The target is a YkgJ family cysteine cluster protein from a Thorarchaeota archaeon.

Target sequence: MPHRWKKSRKVLRFLRNTSGPSEKELQHLSSRHQPRDPSIHFECQKCGACCQDEEIVVTLTTFDIARLSQGLGLDTDGVLRAIDFYVVPEGEEIPEGLRDFPCIQTEQGPAYAALKKQSNGECIFLEDNLCMIHSIRPMACRAFPFYFSVENGTLHWGLNAKSDICPGLGTGPEVSREELERLGTEVTTVLNNHRAVVERWNETTKSPTAAGFIESILSFMFASSKKT

Starting minibinder sequence: QDFKVLLIISMLDMKFMDDQGDVIMKLSDEVLEEIAEKLMDFKENNPPGSEVTIEVEDKDGKKHKIKAEITDDNKIELELQ

Predicted starting complex, target first:
Amino acid sequence: MPHRWKKSRKVLRFLRNTSGPSEKELQHLSSRHQPRDPSIHFECQKCGACCQDEEIVVTLTTFDIARLSQGLGLDTDGVLRAIDFYVVPEGEEIPEGLRDFPCIQTEQGPAYAALKKQSNGECIFLEDNLCMIHSIRPMACRAFPFYFSVENGTLHWGLNAKSDICPGLGTGPEVSREELERLGTEVTTVLNNHRAVVERWNETTKSPTAAGFIESILSFMFASSKKT
Amino acid sequence: QDFKVLLIISMLDMKFMDDQGDVIMKLSDEVLEEIAEKLMDFKENNPPGSEVTIEVEDKDGKKHKIKAEITDDNKIELELQ
Repeated sequence: MPHRWKKSRKVLRFLRNTSGPSEKELQHLSSRHQPRDPSIHFECQKCGACCQDEEIVVTLTTFDIARLSQGLGLDTDGVLRAIDFYVVPEGEEIPEGLRDFPCIQTEQGPAYAALKKQSNGECIFLEDNLCMIHSIRPMACRAFPFYFSVENGTLHWGLNAKSDICPGLGTGPEVSREELERLGTEVTTVLNNHRAVVERWNETTKSPTAAGFIESILSFMFASSKKT
Repeated sequence: QDFKVLLIISMLDMKFMDDQGDVIMKLSDEVLEEIAEKLMDFKENNPPGSEVTIEVEDKDGKKHKIKAEITDDNKIELELQ
């Protein structure tokens, strides 16, 4: 059976027709702190619950875009069929869940790059309740249901505002403090790199376009190894 | 600080990270920037088929060799030696 995302006729949804979504509709990472004791148990059940939630928008970093392109063999046009750019209306506040995520300047103004959703609100890569890109998930999907932040050089973690939908919490092995710190360090490194790239893109790019941003990332990707 | 250097730094992090969240090689920010500048120079000044080996030291003081090659489609292929 061909994958659903390969059948998509839409090439690109640069911008939404409406005002920015509510804070609940644009949640990538939000802060909710919980005590680290008692122990946390977690294992992804591969159930598709977070891929089915209409309020979750999976924002993408430069790392995620590159990984998607490399893992699926997508050129610029292919990547643009798998993502949308969500325009932030002029004068509106950034949704809380996206406060620490930079907007990319495009031909339609500041926007977030995110995984495309089907008309039913489900992630484009969800098929038969399975994520078809689970091994190359965006960092937001890899981090979920956890939330990470750094304050004054100190890593903090908690549960995402939408964590209550995740049946993997309370299931599986204990997640050690060291495992969370490694994941959080990786997530925040990727986010910091993305922020730096976007800020420089916004400062220096004349006539920025969503397609141009994607093309720039793909132009500097490393080639895949041919040894398998 | 160059936009291209920042992109290459991101790609270096991707290359040396796996799906389980482990980091294969732990490089300081200064070393990553130095490598990214060298790779940008290498790509801009050399034809396909060119190779270079870059020696680096990770945060633990362990030395690594990174081989870079320009492919026929004008991309960099990296291999940890």

All structures and outcomes described here are computed predictions, untested by experiment.

## Variant 1

The binder changes are L to A at position 6, I to K at 9 and K to H at 43. In the first helix, L6 rests against target A196, V197 and R200, while I9 grazes N193; K43, in the second, grazes target S219. The variant underperforms in silico, leaving the starting design as the baseline. A6 no longer reaches target A196, and binder I8 loses F222. Reduced hydrophobic packing may outweigh H43's new contact with target F220.

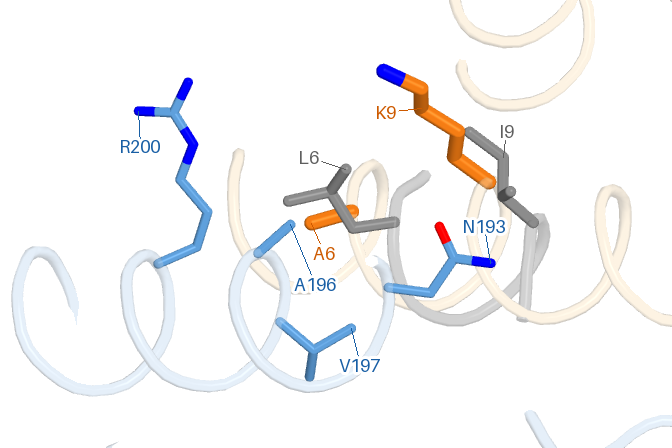
L to A at 6 and I to K at 9 (old side chains gray, new orange), with target N193, A196, V197 and R200 (blue). Here and below, any dashes link polar atoms that lie close in one sampled model; the text follows the consensus of the predictions, so the two can differ.

## Variant 2

This variant combines F to H at position 3, I to N at 8 and E to Y at 77. F3 lies against target V197, R200, W201 and S216, I8 meets F220 and F222, and E77 skims A223 to S225. The predicted effect is strongly negative. No reliable binding arrangement emerges, plausibly because two hydrophobic contact residues become polar.

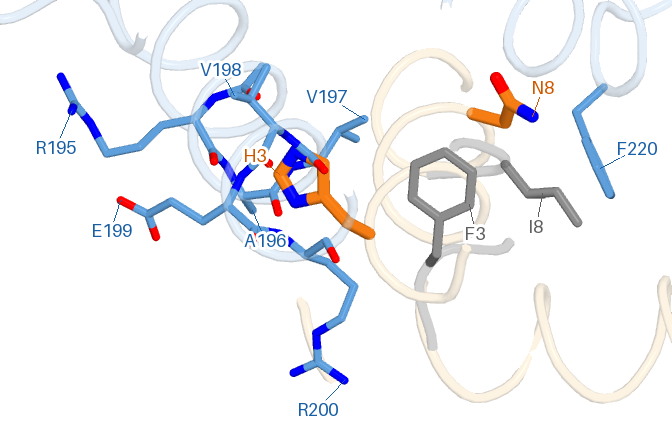
F to H at 3 and I to N at 8, overlaid on the baseline pose near target V197, R200 and F220.

## Variant 3

The sole change is E to Q at position 44, a second-helix site without persistent target contact. It is predicted to weaken binding. Q44 only brushes target F220, which does not explain the result.

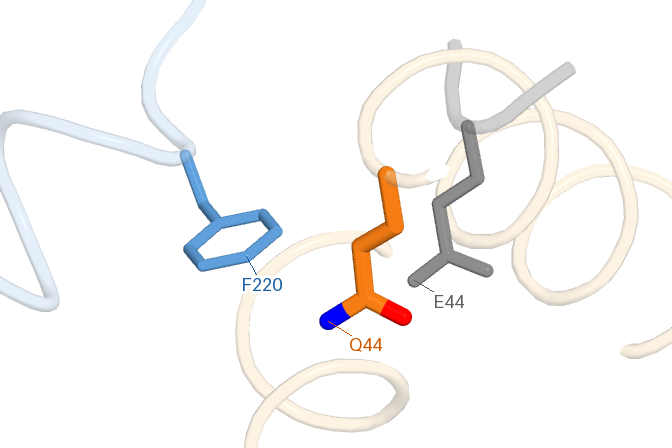
E to Q at 44, beside target F220.

## Variant 4

F to V at position 3 accompanies L to R at 39 and K to H at 75. F3 occupies the patch around target W201, L39 grazes F222, and K75 skims L218, M221 and A223. The changes are predicted to destabilize the complex greatly, and the binder's placement becomes uncertain. Valine may underfill the patch, and arginine may bring charge into nonpolar surroundings.

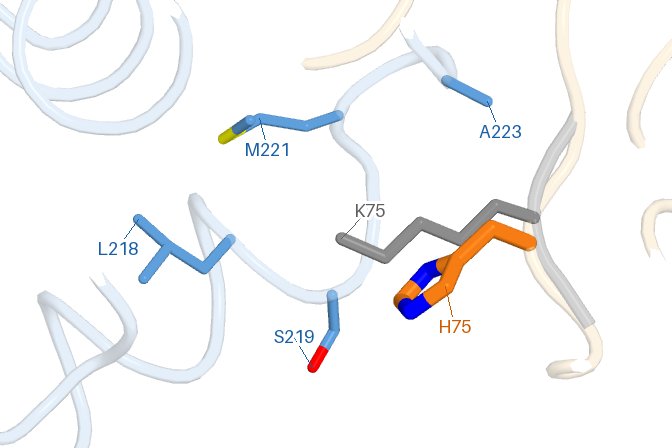
K to H at 75, overlaid on the baseline pose near target L218, S219, M221 and A223.

## Variant 5

The first helix receives F to M at position 3, I to T at 9 and M to F at 14. The original residues respectively contact the target's W201 patch, N193 (lightly) and F63. In silico the variant underperforms badly, with no dependable docking geometry. Positions 3 and 14 stay hydrophobic, so shape may matter too, although no change is isolated.

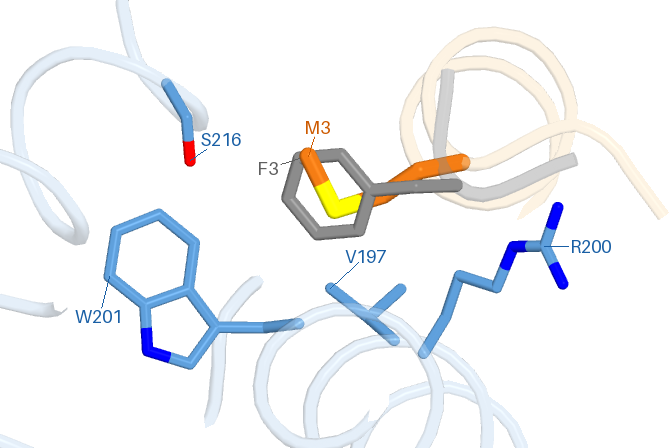
F to M at 3, with target V197, R200, W201 and S216.

## Variant 6

Here the changes are I to F at position 8, S to Q at 10 and G to F at 21. I8 contacts target F220 and F222, S10 meets N193, and the loop residue G21 has no lasting partner. Binding is predicted to weaken sharply. The binder cannot be placed reliably, perhaps because larger side chains crowd the helix's contact face.

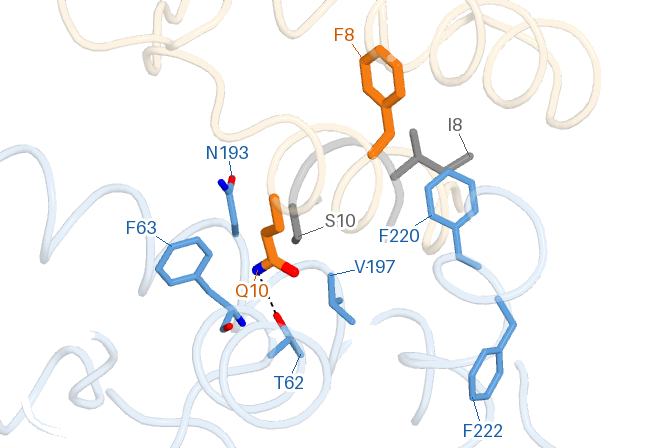
S to Q at 10 and I to F at 8, near target T62, F63, N193, F220 and F222.

## Variant 7

D to N at position 19 and G to N at 21 alter loop sites lacking regular contacts, while L to F at 78 replaces a third-strand residue touching target F222. The predicted effect is large and negative. F78 keeps that contact but binder I8 loses it, suggesting that the ring disturbs shared packing. Replacing glycine could also strain the loop.

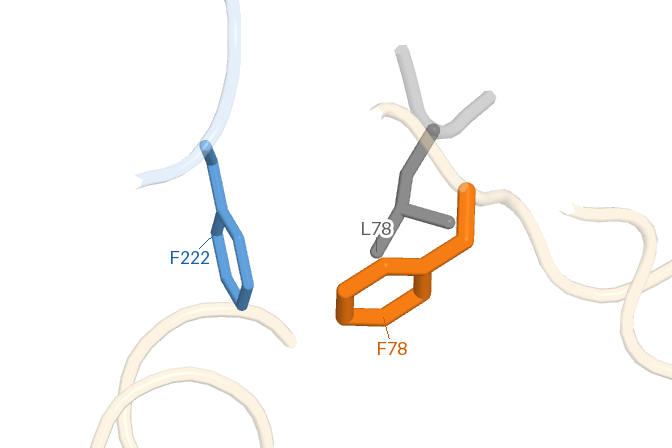
L to F at 78, beside target F222.

## Variant 8

This variant carries I to K at position 9, D to Y at 13 and M to L at 25. I9 grazes target N193, D13 touches T189 and hydrogen bonds to N193, and M25 has no persistent partner. The variant outperforms in silico, and all three changes enter the baseline.

Y13 trades the hydrogen bond for packing across target F63, E186, T189 and V190. Binder D18 gains contact with target F63 and a salt bridge to R142, though binder D19 approaches the like-charged E186. Since K9 and L25 add no contacts, tyrosine's broad aromatic surface is the likeliest contributor, but it is not tested alone.

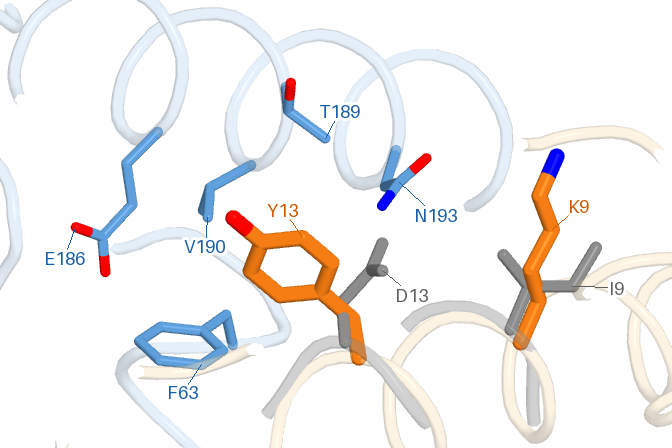
D to Y at 13 and I to K at 9, with target F63, E186, T189, V190 and N193.

## Variant 9

F to Q at position 3 joins Y to H at 13 and I to L at 76. F3 and Y13 cover the target's W201 and F63 patches, while I76 touches F222 and forms a backbone hydrogen bond with A223. Severe destabilization of the complex is predicted. No trustworthy pose remains, possibly because aromatic packing diminishes at both ends of the helix.

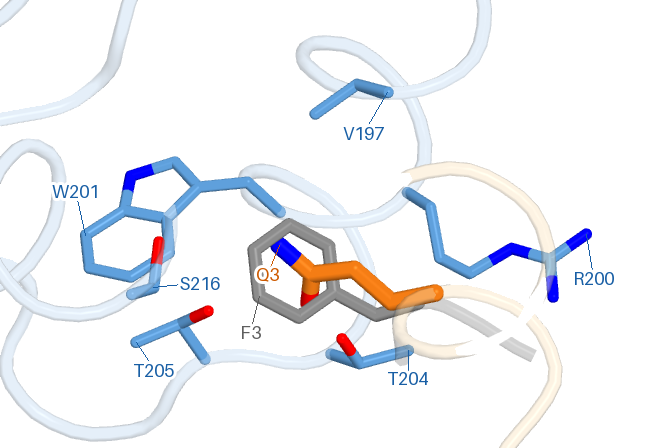
F to Q at 3, near target V197, R200, W201 and S216.

## Variant 10

The changes are L to N at position 6, Y to R at 13 and I to K at 76, replacing residues whose target partners include V197, F63 and F222, respectively. The variant heavily underperforms in silico, and its binding mode is unresolved. Polar and charged groups are costly to bury and probably suit these nonpolar surfaces poorly.

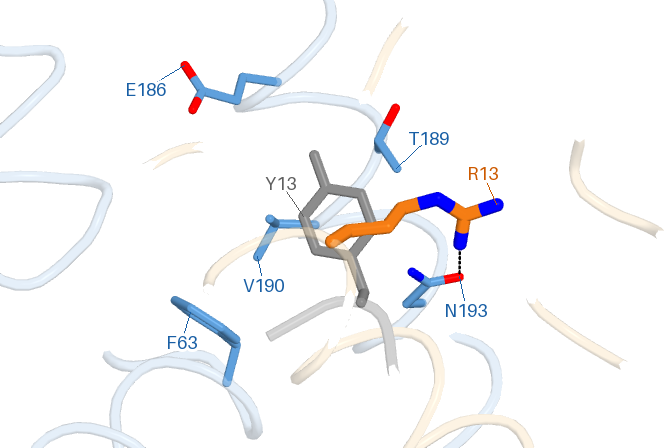
Y to R at 13, with target F63, E186, T189, V190 and N193.

## Variant 11

K to T at position 15 replaces a first-helix residue lying against target F222. This alone is predicted to weaken binding greatly, leaving the binder's position uncertain. Lysine's long aliphatic stem may cover the ring where threonine cannot, and threonine also favors helices less.

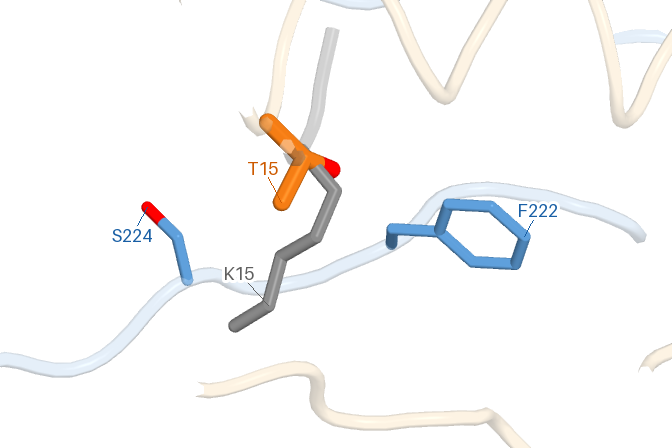
K to T at 15, near target F222 and S224.

## Variant 12

M to Y at position 11 alters a residue nestled among target A66, I217, M221 and F222. The change is predicted to destabilize the complex severely. No convincing arrangement is found, suggesting that a site fitting flexible methionine poorly accommodates a rigid, hydroxyl-bearing ring.

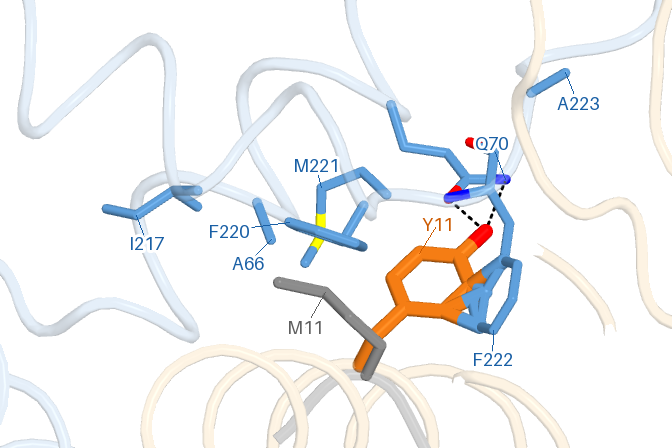
M to Y at 11, among target A66, Q70, I217, M221 and F222.

## Variant 13

This variant combines I to L at position 8, M to F at 11 and M to D at 14. I8 meets target F220 and F222, M11 fills the site by I217, and M14 spans F63, A66 and R67. The predicted effect is strongly negative.

L8 keeps its partners, F11 exchanges target I217 for F220, and D14 retains only F63. Binder L7 shifts from target F220 to T62, while binder D18 loses F63 and a salt bridge to R67. Both bulk at 11 and a short, charged side chain at 14 may unseat the helix.

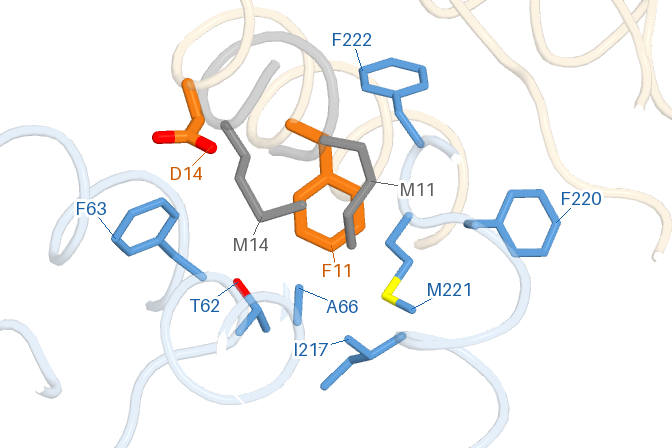
M to F at 11 and M to D at 14, near target F63, A66, I217, F220 and F222.

## Variant 14

K to R at position 15 comes with E to Q at 77 and L to I at 78. K15 and L78 touch target F222, and E77 skims A223 to K226. The variant underperforms in silico. R15 and I78 retain F222, and Q77 hydrogen bonds to the target's S224 backbone. However, binder D18 loses target F63 and its R142 salt bridge, which may cost more than its escape from the like-charged E186 saves.

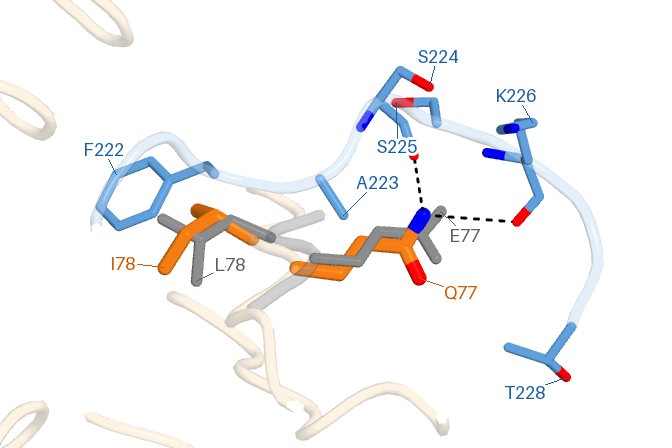
E to Q at 77 and L to I at 78, along target F222 to K226.

## Variant 15

The changes are I to V at position 8, Y to H at 13 and Q to I at 20. I8 contacts target F220 and F222, Y13 covers the F63 patch, and Q20 touches R67. Binding is predicted to weaken. V8 preserves its contacts, but H13 reaches only target T189, I20 disengages, and binder D18 again loses F63 and R142. Binder M17 now meets target F63 and E186, apparently without compensating.

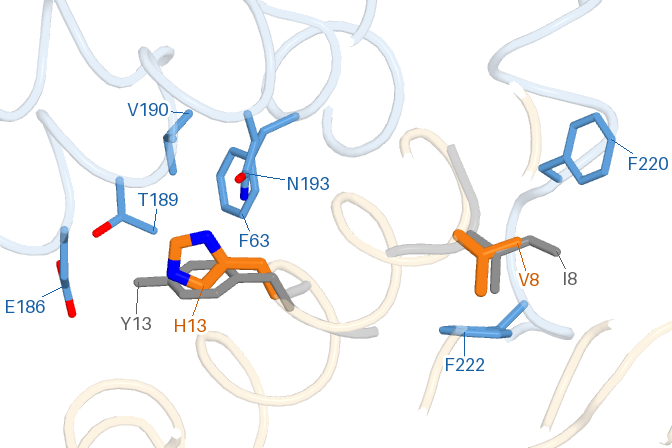
Y to H at 13 and I to V at 8, near target F63, T189, F220 and F222.

## Variant 16

S to V at position 10 replaces a serine that, in this baseline, only brushes target T62, N193 and V197. The change is predicted to strengthen binding and is kept. V10 sits against target T62 and F63, and binder M11 gains F220. A compact hydrophobic group probably fills space that serine leaves open.

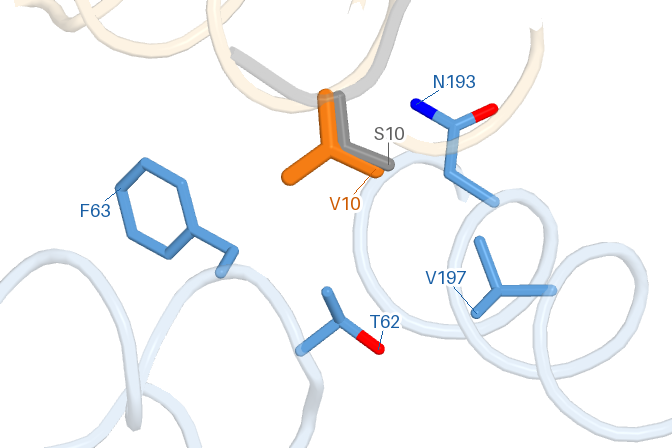
S to V at 10, with target T62, F63, N193 and V197.

## Design preferences

The best design combines variants 8 and 16 and far outperforms the start in silico.

Final sequence: QDFKVLLIKVMLYMKFMDDQGDVILKLSDEVLEEIAEKLMDFKENNPPGSEVTIEVEDKDGKKHKIKAEITDDNKIELELQ

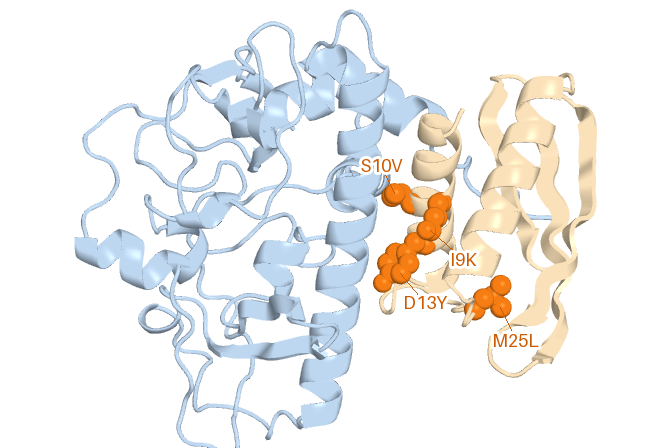
The final complex, with the target pale blue, the binder pale orange and side chains that differ from the start as orange spheres.

The predictions favor a largely hydrophobic face on the binder's first helix. At one end, aromatic F3 and aliphatic L6 and L7 cover the surface around target V197. Further along, compact V10, aromatic Y13 and flexible M14 gather around target F63, with acidic D18 nearby forming a salt bridge to a target arginine. Target F222 is enclosed by binder I8, M11, L12, K15, L39, I76 and L78, while the third strand hydrogen bonds along the adjoining target loop.

Single changes give the clearest predicted preferences: valine over serine at 10, methionine over tyrosine at 11, lysine over threonine at 15 and, for unclear reasons, glutamate over glutamine at 44. More tentatively, combined changes argue against replacing F3 or Y13, placing polar groups at 6, 8, 14 or 76, or introducing aromatic bulk at 8, 11 or 78.